Client: A tryptophan on a strand near the start of the chain is the most distinctive residue of this site. The target is a PRC-barrel domain containing protein from Streptomyces, possibly just one domain of it, and the binder is an antibody Fv.

Target: MTYRAGVWVFDRASGRVGKVLRDGEGPDRVLIMSASGIAWQAEAVGLRLATPAERASADDGRVEG

Starting design: VH: QVQLVQSGAEVKKPGASVKVSCKASGYTFKTYLMGWFRQAPGQGLEWIGDIIPLVGLTNYNEIFKGKATMTADTSTNTAYMELSSLRSEDTAVYYCSRTSDKSGWGYWGQGTLVTVSS VL: DIQMTQRPDSLSASVGDRVTMSCKSSQSLYKSEQQKNYLTWYQQKPGQPPKLLIYWASRRASGVPDRFSGSGSGTDFTFTISSLQPEDIATYYCQNDHSKPYTFGQGTKVEIK

Predicted structure:
């Protein structure tokens, strides 16, 4: 599974919601940032699209609008 | 306790460069967005840009592209901002800041005064 | 760029007074996906960095006294100190947290009579 930059995802491993910024470092990794500006890398296979409710309740911040 | 400790005041001549440091402690440095701001004497605040230390990804305010260069060293938990080709208009207090957990810039360094004069 | 205009530029009030100031943005600060207005208020005392008071237009940051409040939506926002205290002498800034570049208002300076 691949996710385009700007898409909101749920990361099953961390239980966090964030916006995809780009591919992460290493194979099958994705760089994600929460709405509040917390960044992490996740395995692409552990991601799914965030629901509208999850996007509305996500922590907010410096993620591109 | 989140702390951001900046390097000391600098006096520079026009055309010189300066590199301001911001040493972070009390949190996971590499995962939080770090912003840089300036405030000229008697003026309001300007956002210069921000950096994701985890991967070195930067976003600059267009007016500071070519003027400011932000970097981060995750081995020392220190963010840097270098200003080049200094002019008197660059005289200001420069701040680093980390985002809050919800929204806004909740943690600030003490500021670094950069004075540019002949 | 989103321009932020604060009024008044300065004000003078007595201890215990209710103080209000406005902030207007040239574009809406509302994000429909998050259903929030990305407007932030800061307090700055001379010689100190800004201190975050209010985010999402109306939410107080942790540890901020409840005499400080924010309201408004879209392009029109208000910041209120319900009972001015001596330690509230500062300049107050609003900030566009909606989209880059993250711009600030020019500030409202609050003084005690």
């Amino acid at each position: 599974m691949t996710y385009r930059a700007g898409v909101w995802v749920f990361d099953r491993a961390s239980g966090r919601v964030g916006k995809v910024l780009r591919d992460g470092e290493g194979p099958d990794r994705v760089l994600i940032m929460s709405a509040s500006g917390i960044a992490w890398q996740a395995e692409a296979v552990g991601l799914r699209l965030a629901t509208p409710a999850e996007r509305a309740s996500a922590d907010d911040g410096r993620v591109e609008g | 306790q989140v702390q951001l400790v900046q390097s000391g005041a600098e006096v520079k001549k026009p055309g010189a460069s300066v590199k301001v440091s911001c040493k972070a402690s009390g949190y996971t440095f590499k995962t939080y967005l770090m912003g840089w701001f300036r405030q000229a004497p008697g003026q309001g605040l300007e956002w210069i840009g921000d950096i994701i230390p985890l991967v070195g990804l930067t976003n600059y305010n267009e007016i500071f592209k070519g003027k400011a260069t932000m970097t981060a060293d995750t081995s020392t938990n220190t963010a840097y901002m270098e200003l080049s080709s200094l002019r008197s208009e660059d005289t200001a207090v420069y701040y680093c800041s980390r985002t809050s957990d919800k929204s806004g810039w909740g943690y600030w360094g003490q500021g670094t005064l950069v004075t540019v004069s002949s | 760029d989103i321009q932020m205009t604060q009024r008044p530029d300065s004000l003078s009030a007595s201890v215990g007074d209710r103080v209000t100031m406005s902030c207007k943005s040239s574009q809406s600060l509302y994000k429909s996906e998050q259903q929030k207005n990305y407007l932030t208020w800061y307090q700055q005392k001379p010689g100190q960095p800004p201190k975050l008071l209010i985010y999402w237009a109306s939410r107080r940051a942790s540890g901020v006294p409840d005499r400080f409040s924010g309201s408004g939506s879209g392009t029109d926002f208000t910041f209120t100190i319900s009972s001015l205290q001596p330690e509230d002498i500062a300049t107050y800034y609003c900030q566009n947290d909606h989209s880059k570049p993250y711009t600030f208002g020019q500030g409202t300076k609050v003084e005690i009579k």

How do they meet?

Consultant: Every structure and outcome here is computed, so binding is predicted and never measured. Numbering is sequential along each chain; H: and L: mark the antibody's heavy and light chains, and target residues have no prefix. CDR-L1 meets that tryptophan, Trp8, and helical Ala56. CDR-H1 follows Gly37 to Ala39, CDR-H2 covers Arg22, Leu31, Met33 and Trp40, and CDR-H3 reaches Ser36 and Asp59. Each step edits the incumbent, the best design so far.

Client: What comes of H:Leu33 to Pro, L:Tyr38 to Gly and L:Asp97 to Ile?

Consultant: The variant is predicted to bind more weakly, and has no reliable pose. In the incumbent, only H:Leu33 of these holds a steady contact, resting on Gly37 with a backbone hydrogen bond. Proline lacks an amide hydrogen and may disturb that pairing, though any of the edits could be responsible.

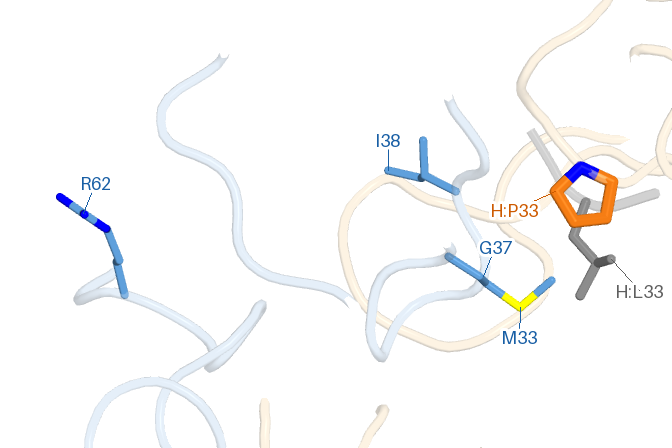
H:Leu33 to Pro near Met33, Gly37 and Ile38, with the old side chain gray, the new one orange and target residues blue. These views use one predicted model apiece and draw its polar contacts as dashes; the text goes by what most predictions agree on, which may be fewer bonds.

Client: And H:Gly104 to Val, in CDR-H3?

Consultant: It is predicted to bind far more weakly. The glycine has no steady target contact, yet valine leaves the complex without a dependable pose. The loop may need glycine's flexibility or small size.

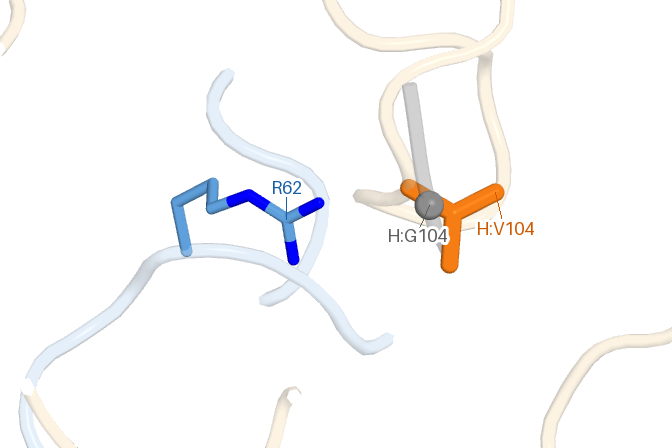
H:Gly104 to Val, overlaid on the incumbent's pose beside Arg62.

Client: What about H:Asp101 to Ser, in the same loop?

Consultant: This design is predicted to bind more tightly and becomes the incumbent. Serine keeps the backbone hydrogen bond to Ser36, adds one to Glu64 and packs against that residue. H:Arg98 gains a salt bridge with Glu64, while H:Lys102 reaches Arg62 and the Asp60 backbone. A small, neutral side chain probably lets the acidic Glu64 approach where aspartate repels it.

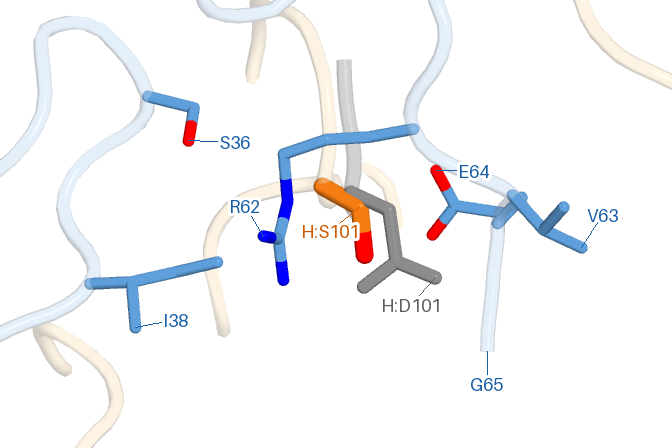
H:Asp101 to Ser with Ser36, Ile38 and Arg62 to Gly65.

Client: Take H:Leu33 to Lys, H:Leu54 to Ile and L:Glu33 to Arg.

Consultant: Together they are predicted to bind far more weakly. The original residues contact Gly37, Trp40 and the Ala56 backbone, respectively. With no trustworthy pose for the variant, the added charge, reshaped side chain and charge reversal cannot be judged separately.

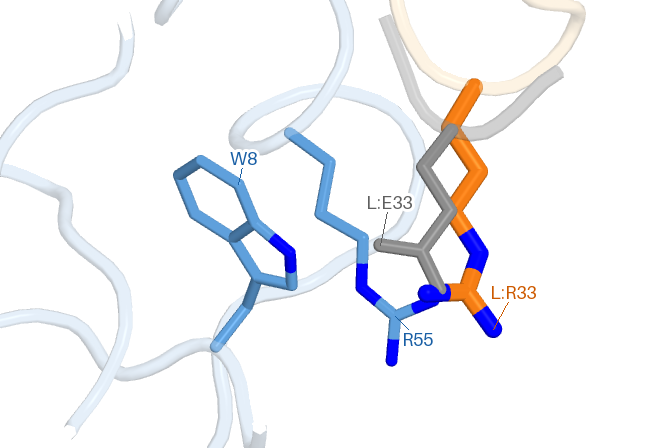
L:Glu33 to Arg near Trp8 and Arg55.

Client: How does H:Tyr107 to Arg fare, at the end of CDR-H3?

Consultant: It is predicted to bind more weakly. Tyrosine both hydrogen-bonds to Glu64 and lies against it. Arginine offers a salt bridge instead, but the bonds from H:Ser101 to Glu64 and H:Lys102 to Asp60 disappear. The ring may position Glu64 in a way that charge alone cannot.

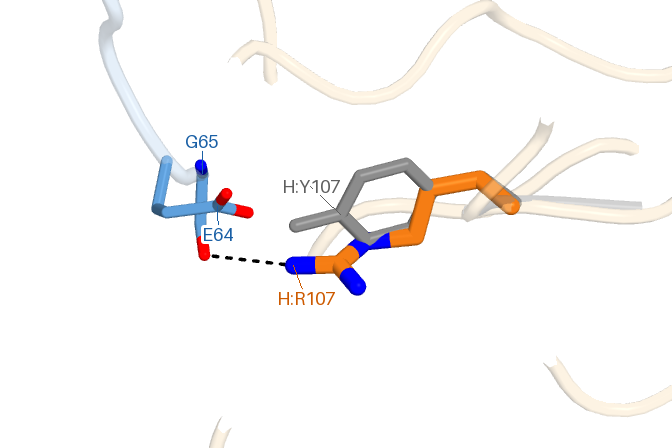
H:Tyr107 to Arg beside Glu64 and Gly65.

Client: And H:Ser100 to Lys?

Consultant: This too is predicted to bind more weakly. Serine only grazes Ser36 and Glu64, and lysine finds no steady partner. H:Lys102 gains packing on Asp59, but H:Arg98 and H:Ser101 lose Glu64, suggesting that a longer side chain unsettles the loop.

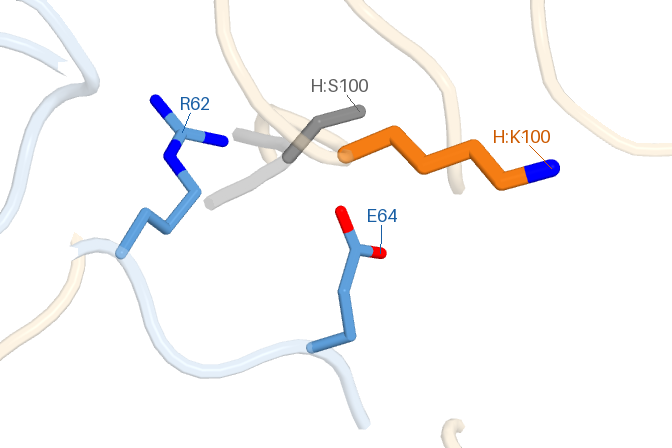
H:Ser100 to Lys near Arg62 and Glu64.

Client: Suppose we combine H:Thr31 to Gln, H:Arg98 to Lys and H:Ser101 to Gln.

Consultant: The Fv is then predicted to bind more weakly, with its placement uncertain. In the incumbent, H:Thr31 pairs with the Ala39 backbone, H:Arg98 holds Glu64 and Gly65, and H:Ser101 holds Ser36 and Glu64. Altering both of those Glu64 partners may be costly, but neither edit is isolated.

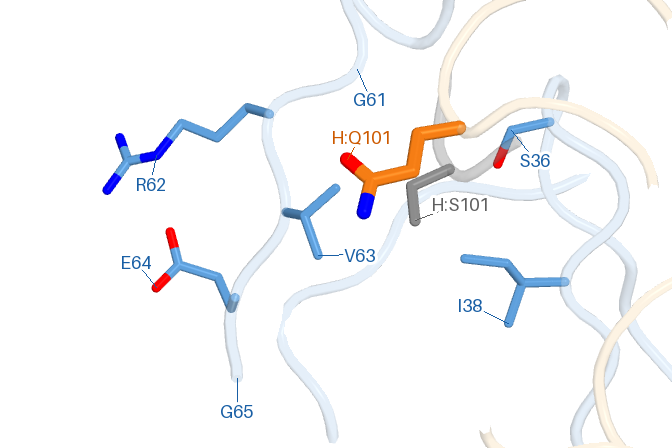
H:Ser101 to Gln with Ser36, Ile38 and Gly61 to Gly65.

Client: What of H:Thr31 to Glu with H:Thr99 to Val?

Consultant: The pair is predicted to bind more tightly, and both edits carry forward. In CDR-H1, glutamate retains the Ala39 backbone bond and adds a salt bridge to Arg16. In CDR-H3, valine, similar to threonine in shape but nonpolar, trades a hydrogen bond to the Ser36 backbone for packing on Ser36 and Gly37. Either could contribute.

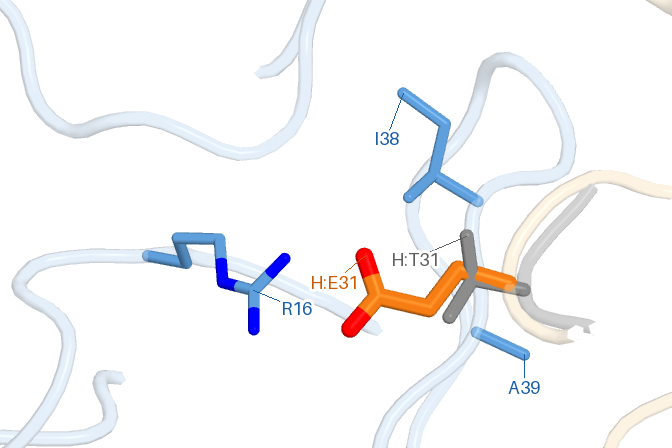
H:Thr31 to Glu with Arg16, Ile38 and Ala39.

Client: How about H:Lys102 to Gln, L:Glu33 to Asp and L:Tyr102 to Trp?

Consultant: This set is predicted to bind more tightly and gives the new incumbent. Where lysine leans on Asp59, glutamine hydrogen-bonds to the Arg62 backbone, and H:Arg98 picks up the Gly65 backbone. The shorter L:Asp33 keeps the Ala56 backbone bond and makes a hydrogen bond to Trp8. Neither aromatic at L:102, in CDR-L3, has a steady target contact. The credit belongs to the set.

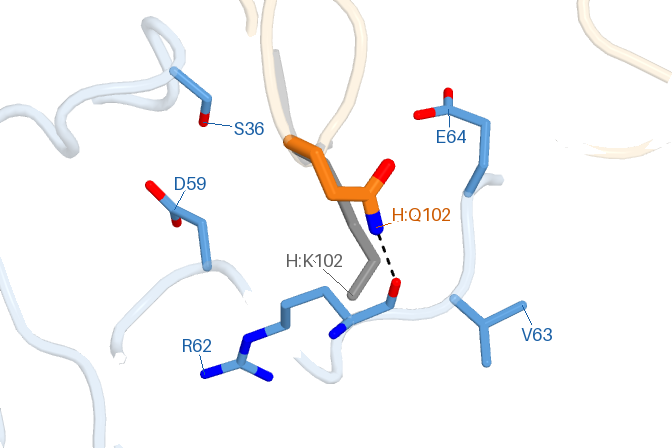
H:Lys102 to Gln with Ser36, Asp59 and Arg62 to Glu64.

Client: And H:Gln102 to Tyr alongside L:Gln34 to Trp?

Consultant: That variant is predicted to bind far more weakly. Tryptophan keeps glutamine's packing on Trp8 and Ala35 and extends it to Arg55 and Ala58. Tyrosine rests on Gly61 but gives up the Arg62 bond, and the links from H:Arg98 and H:Ser101 to the target's tail break. Extra aromatic contact apparently cannot repay that loss.

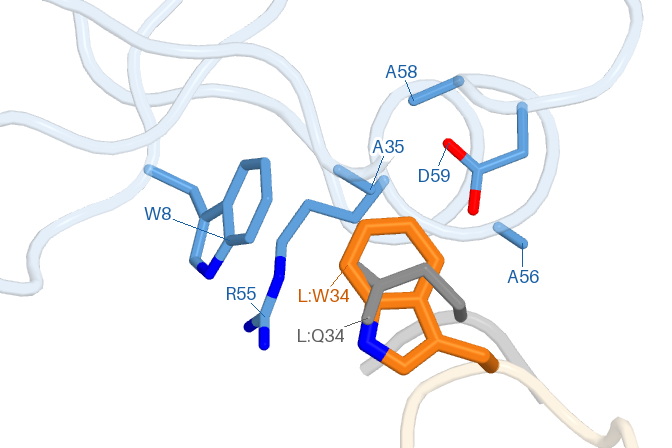
L:Gln34 to Trp with Trp8, Ala35, Arg55 and Ala58.

Client: What does H:Glu31 to Ile do by itself?

Consultant: With isoleucine, the design is predicted to bind more weakly. The Ala39 backbone bond survives and packing on Ile38 appears, but the Arg16 salt bridge goes. This suggests the charge pair is worth more here than hydrophobic contact.

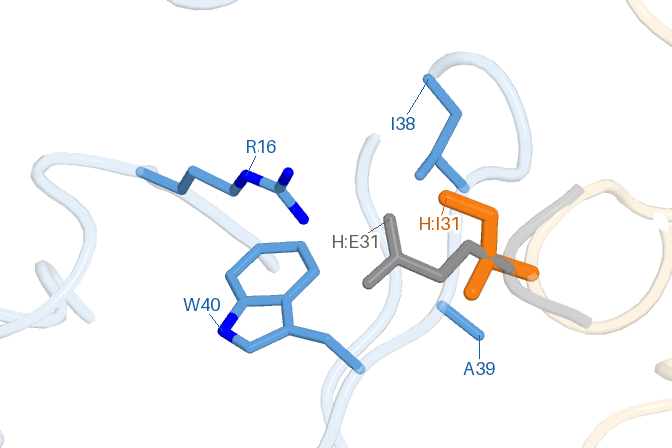
H:Glu31 to Ile with Arg16, Ile38, Ala39 and Trp40.

Client: Consider H:Tyr32 to Thr, H:Leu57 to Asp and L:Tyr38 to Phe.

Consultant: The combination is predicted to bind more weakly. Threonine still packs on Ile38, and aspartate in CDR-H2 turns a faint contact with Leu21 and Arg22 into a salt bridge with Arg22. However, phenylalanine loses a light touch on Ala35, and H:Arg98 and H:Gln102 release the tail. The contacts do not show which edit causes that.

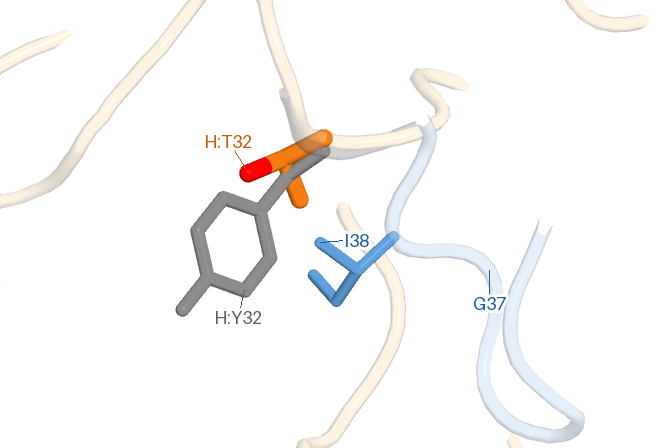
H:Tyr32 to Thr beside Gly37 and Ile38.

Client: What about H:Tyr32 to Phe with H:Leu33 to Ser?

Consultant: They are predicted to bind far more weakly, and no convincing pose emerges. The original pair covers Ile38 and Gly37. Phenylalanine drops only a hydroxyl, whereas serine removes most of leucine's nonpolar bulk, making it the likelier cause, though unproven.

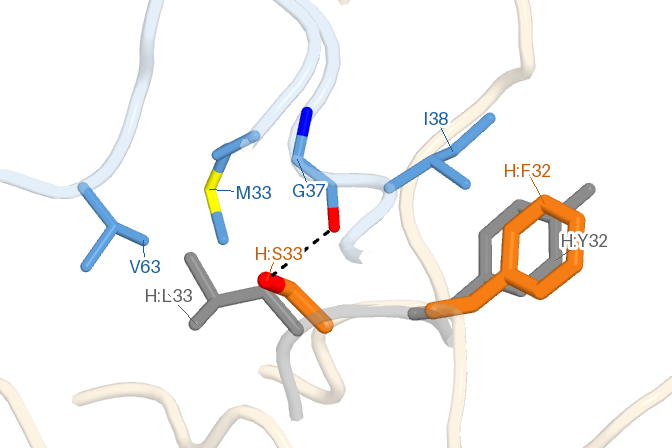
H:Leu33 to Ser and H:Tyr32 to Phe with Met33, Gly37, Ile38 and Val63.

Client: And H:Leu33 to Arg with L:Asp33 to Tyr?

Consultant: Again the design is predicted to bind far more weakly, without a settled pose. Arginine brings charge to the position facing Gly37, and tyrosine replaces the small acid that bonds to Trp8 and Ala56. Every replacement of H:Leu33 so far accompanies a lost pose, though always with other edits.

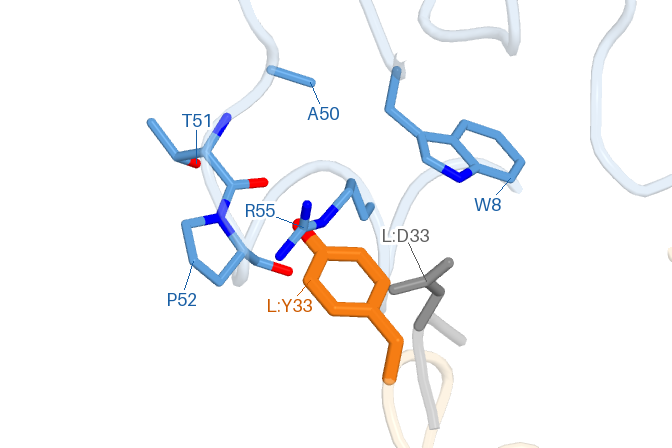
L:Asp33 to Tyr, overlaid on the incumbent's pose near Trp8, Pro52 and Arg55.

Client: How do H:Glu31 to Gln, H:Tyr32 to Lys and H:Ser100 to Tyr fare?

Consultant: The resulting Fv is predicted to bind far more weakly. Neutral glutamine keeps the Ala39 bond but forfeits the Arg16 salt bridge. Lysine still lies on Ile38, while tyrosine brushes Ser36 and no longer Glu64. These modest shifts only partly explain so large a drop.

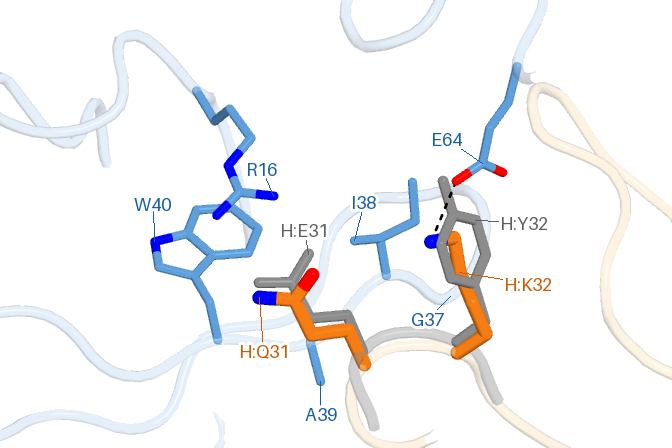
H:Glu31 to Gln and H:Tyr32 to Lys with Arg16, Gly37 to Trp40 and Glu64.

Client: What about L:Tyr38 to Leu, in CDR-L1?

Consultant: The leucine variant is predicted to bind more weakly. Tyrosine only skims Ala35, and leucine has no steady contact. Yet H:Arg98 loses Gly65, and H:Ser101 and H:Tyr107 lose their hydrogen bonds to Glu64. The tyrosine may support CDR-H3 indirectly.

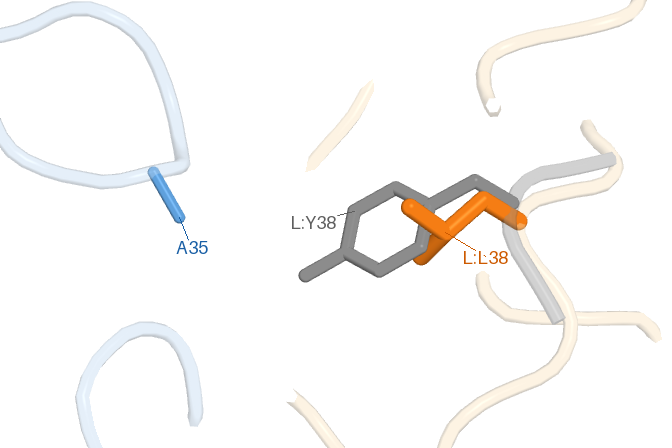
L:Tyr38 to Leu near Ala35.

Client: Take H:Glu31 to Asp, H:Ser101 to Lys and L:Gln34 to Glu.

Consultant: These are predicted to bind more weakly. Aspartate keeps Ala39 but loses Arg16, probably for lack of reach. Lysine retains Ser36 and packs on Ile38 instead of Glu64, while H:Arg98 and H:Gln102 let go of the tail. L:Glu34 exchanges packing on Trp8 and Ala35 for an Arg55 salt bridge, and H:Leu54 gains Ala39, apparently without compensating.

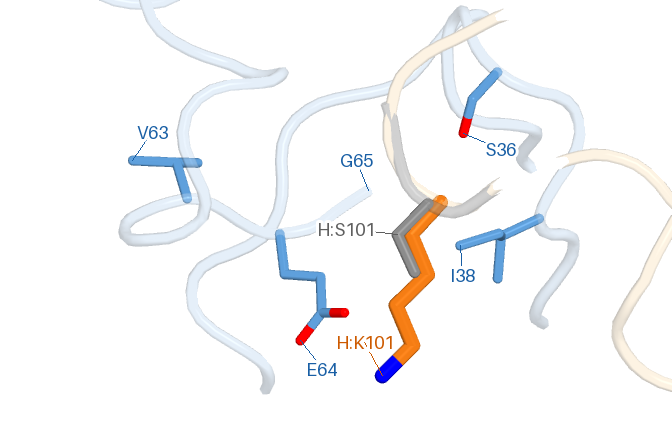
H:Ser101 to Lys with Ser36, Ile38 and Val63 to Gly65.

Client: And H:Tyr32 to Glu, H:Ser101 to Asp and L:Tyr38 to Trp?

Consultant: This variant is predicted to bind far more weakly and cannot be placed reliably. The edits replace the ring on Ile38, return an acid to the position beside Glu64 and enlarge the residue near Ala35. Repulsion from Glu64 would fit the earlier step at H:101, but the others may matter too.

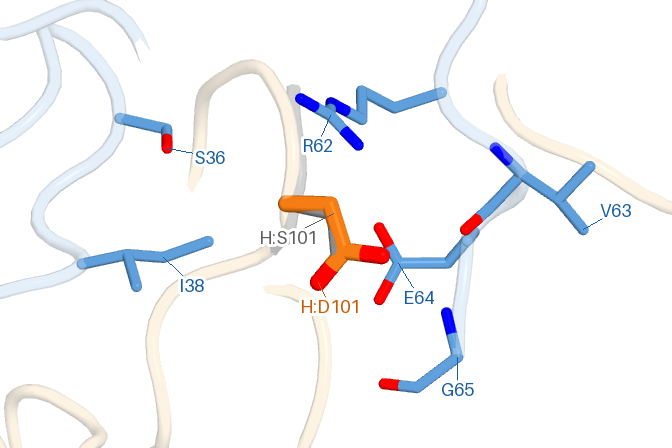
H:Ser101 to Asp, overlaid on the incumbent's pose with Ser36, Ile38 and Arg62 to Gly65.

Client: Which design comes out best overall?

Consultant: The incumbent, carrying H:Thr31 to Glu, H:Thr99 to Val, H:Asp101 to Ser, H:Lys102 to Gln, L:Glu33 to Asp and L:Tyr102 to Trp. It is predicted to bind far more tightly than the start, with moderate confidence in its interface.

Final design: VH: QVQLVQSGAEVKKPGASVKVSCKASGYTFKEYLMGWFRQAPGQGLEWIGDIIPLVGLTNYNEIFKGKATMTADTSTNTAYMELSSLRSEDTAVYYCSRVSSQSGWGYWGQGTLVTVSS VL: DIQMTQRPDSLSASVGDRVTMSCKSSQSLYKSDQQKNYLTWYQQKPGQPPKLLIYWASRRASGVPDRFSGSGSGTDFTFTISSLQPEDIATYYCQNDHSKPWTFGQGTKVEIK

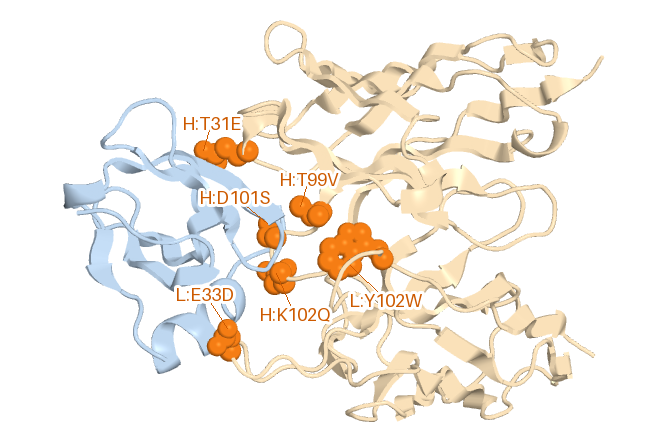
The whole final complex, with the target pale blue, the binder pale orange and side chains that differ from the start as orange spheres.

Client: So what does this target want from a binder?

Consultant: The predictions favor a network around its tail: small, neutral H:Ser101, charged H:Arg98 and aromatic H:Tyr107 on Glu64, with polar H:Gln102 at the Arg62 backbone. Along Ser36 to Ala39, they favor backbone pairing, packing from H:Tyr32, H:Leu33 and H:Val99, and an acid at H:31 long enough to reach Arg16. Nonpolar H:Ile52, H:Leu54 and H:Val55 cover Met33, Trp40 and Leu31. L:Asp33 and L:Gln34 meet Trp8, while L:Lys36 and L:Trp56 hold the helix around Asp60. Several of these preferences rest only on modelled contacts or grouped edits.

The predictions argue against an acid at H:101, bulk at H:100 or H:104, and replacing H:Leu33 or L:Tyr38. Above all, they disfavor gaining a salt bridge or aromatic contact at the expense of the network around Glu64.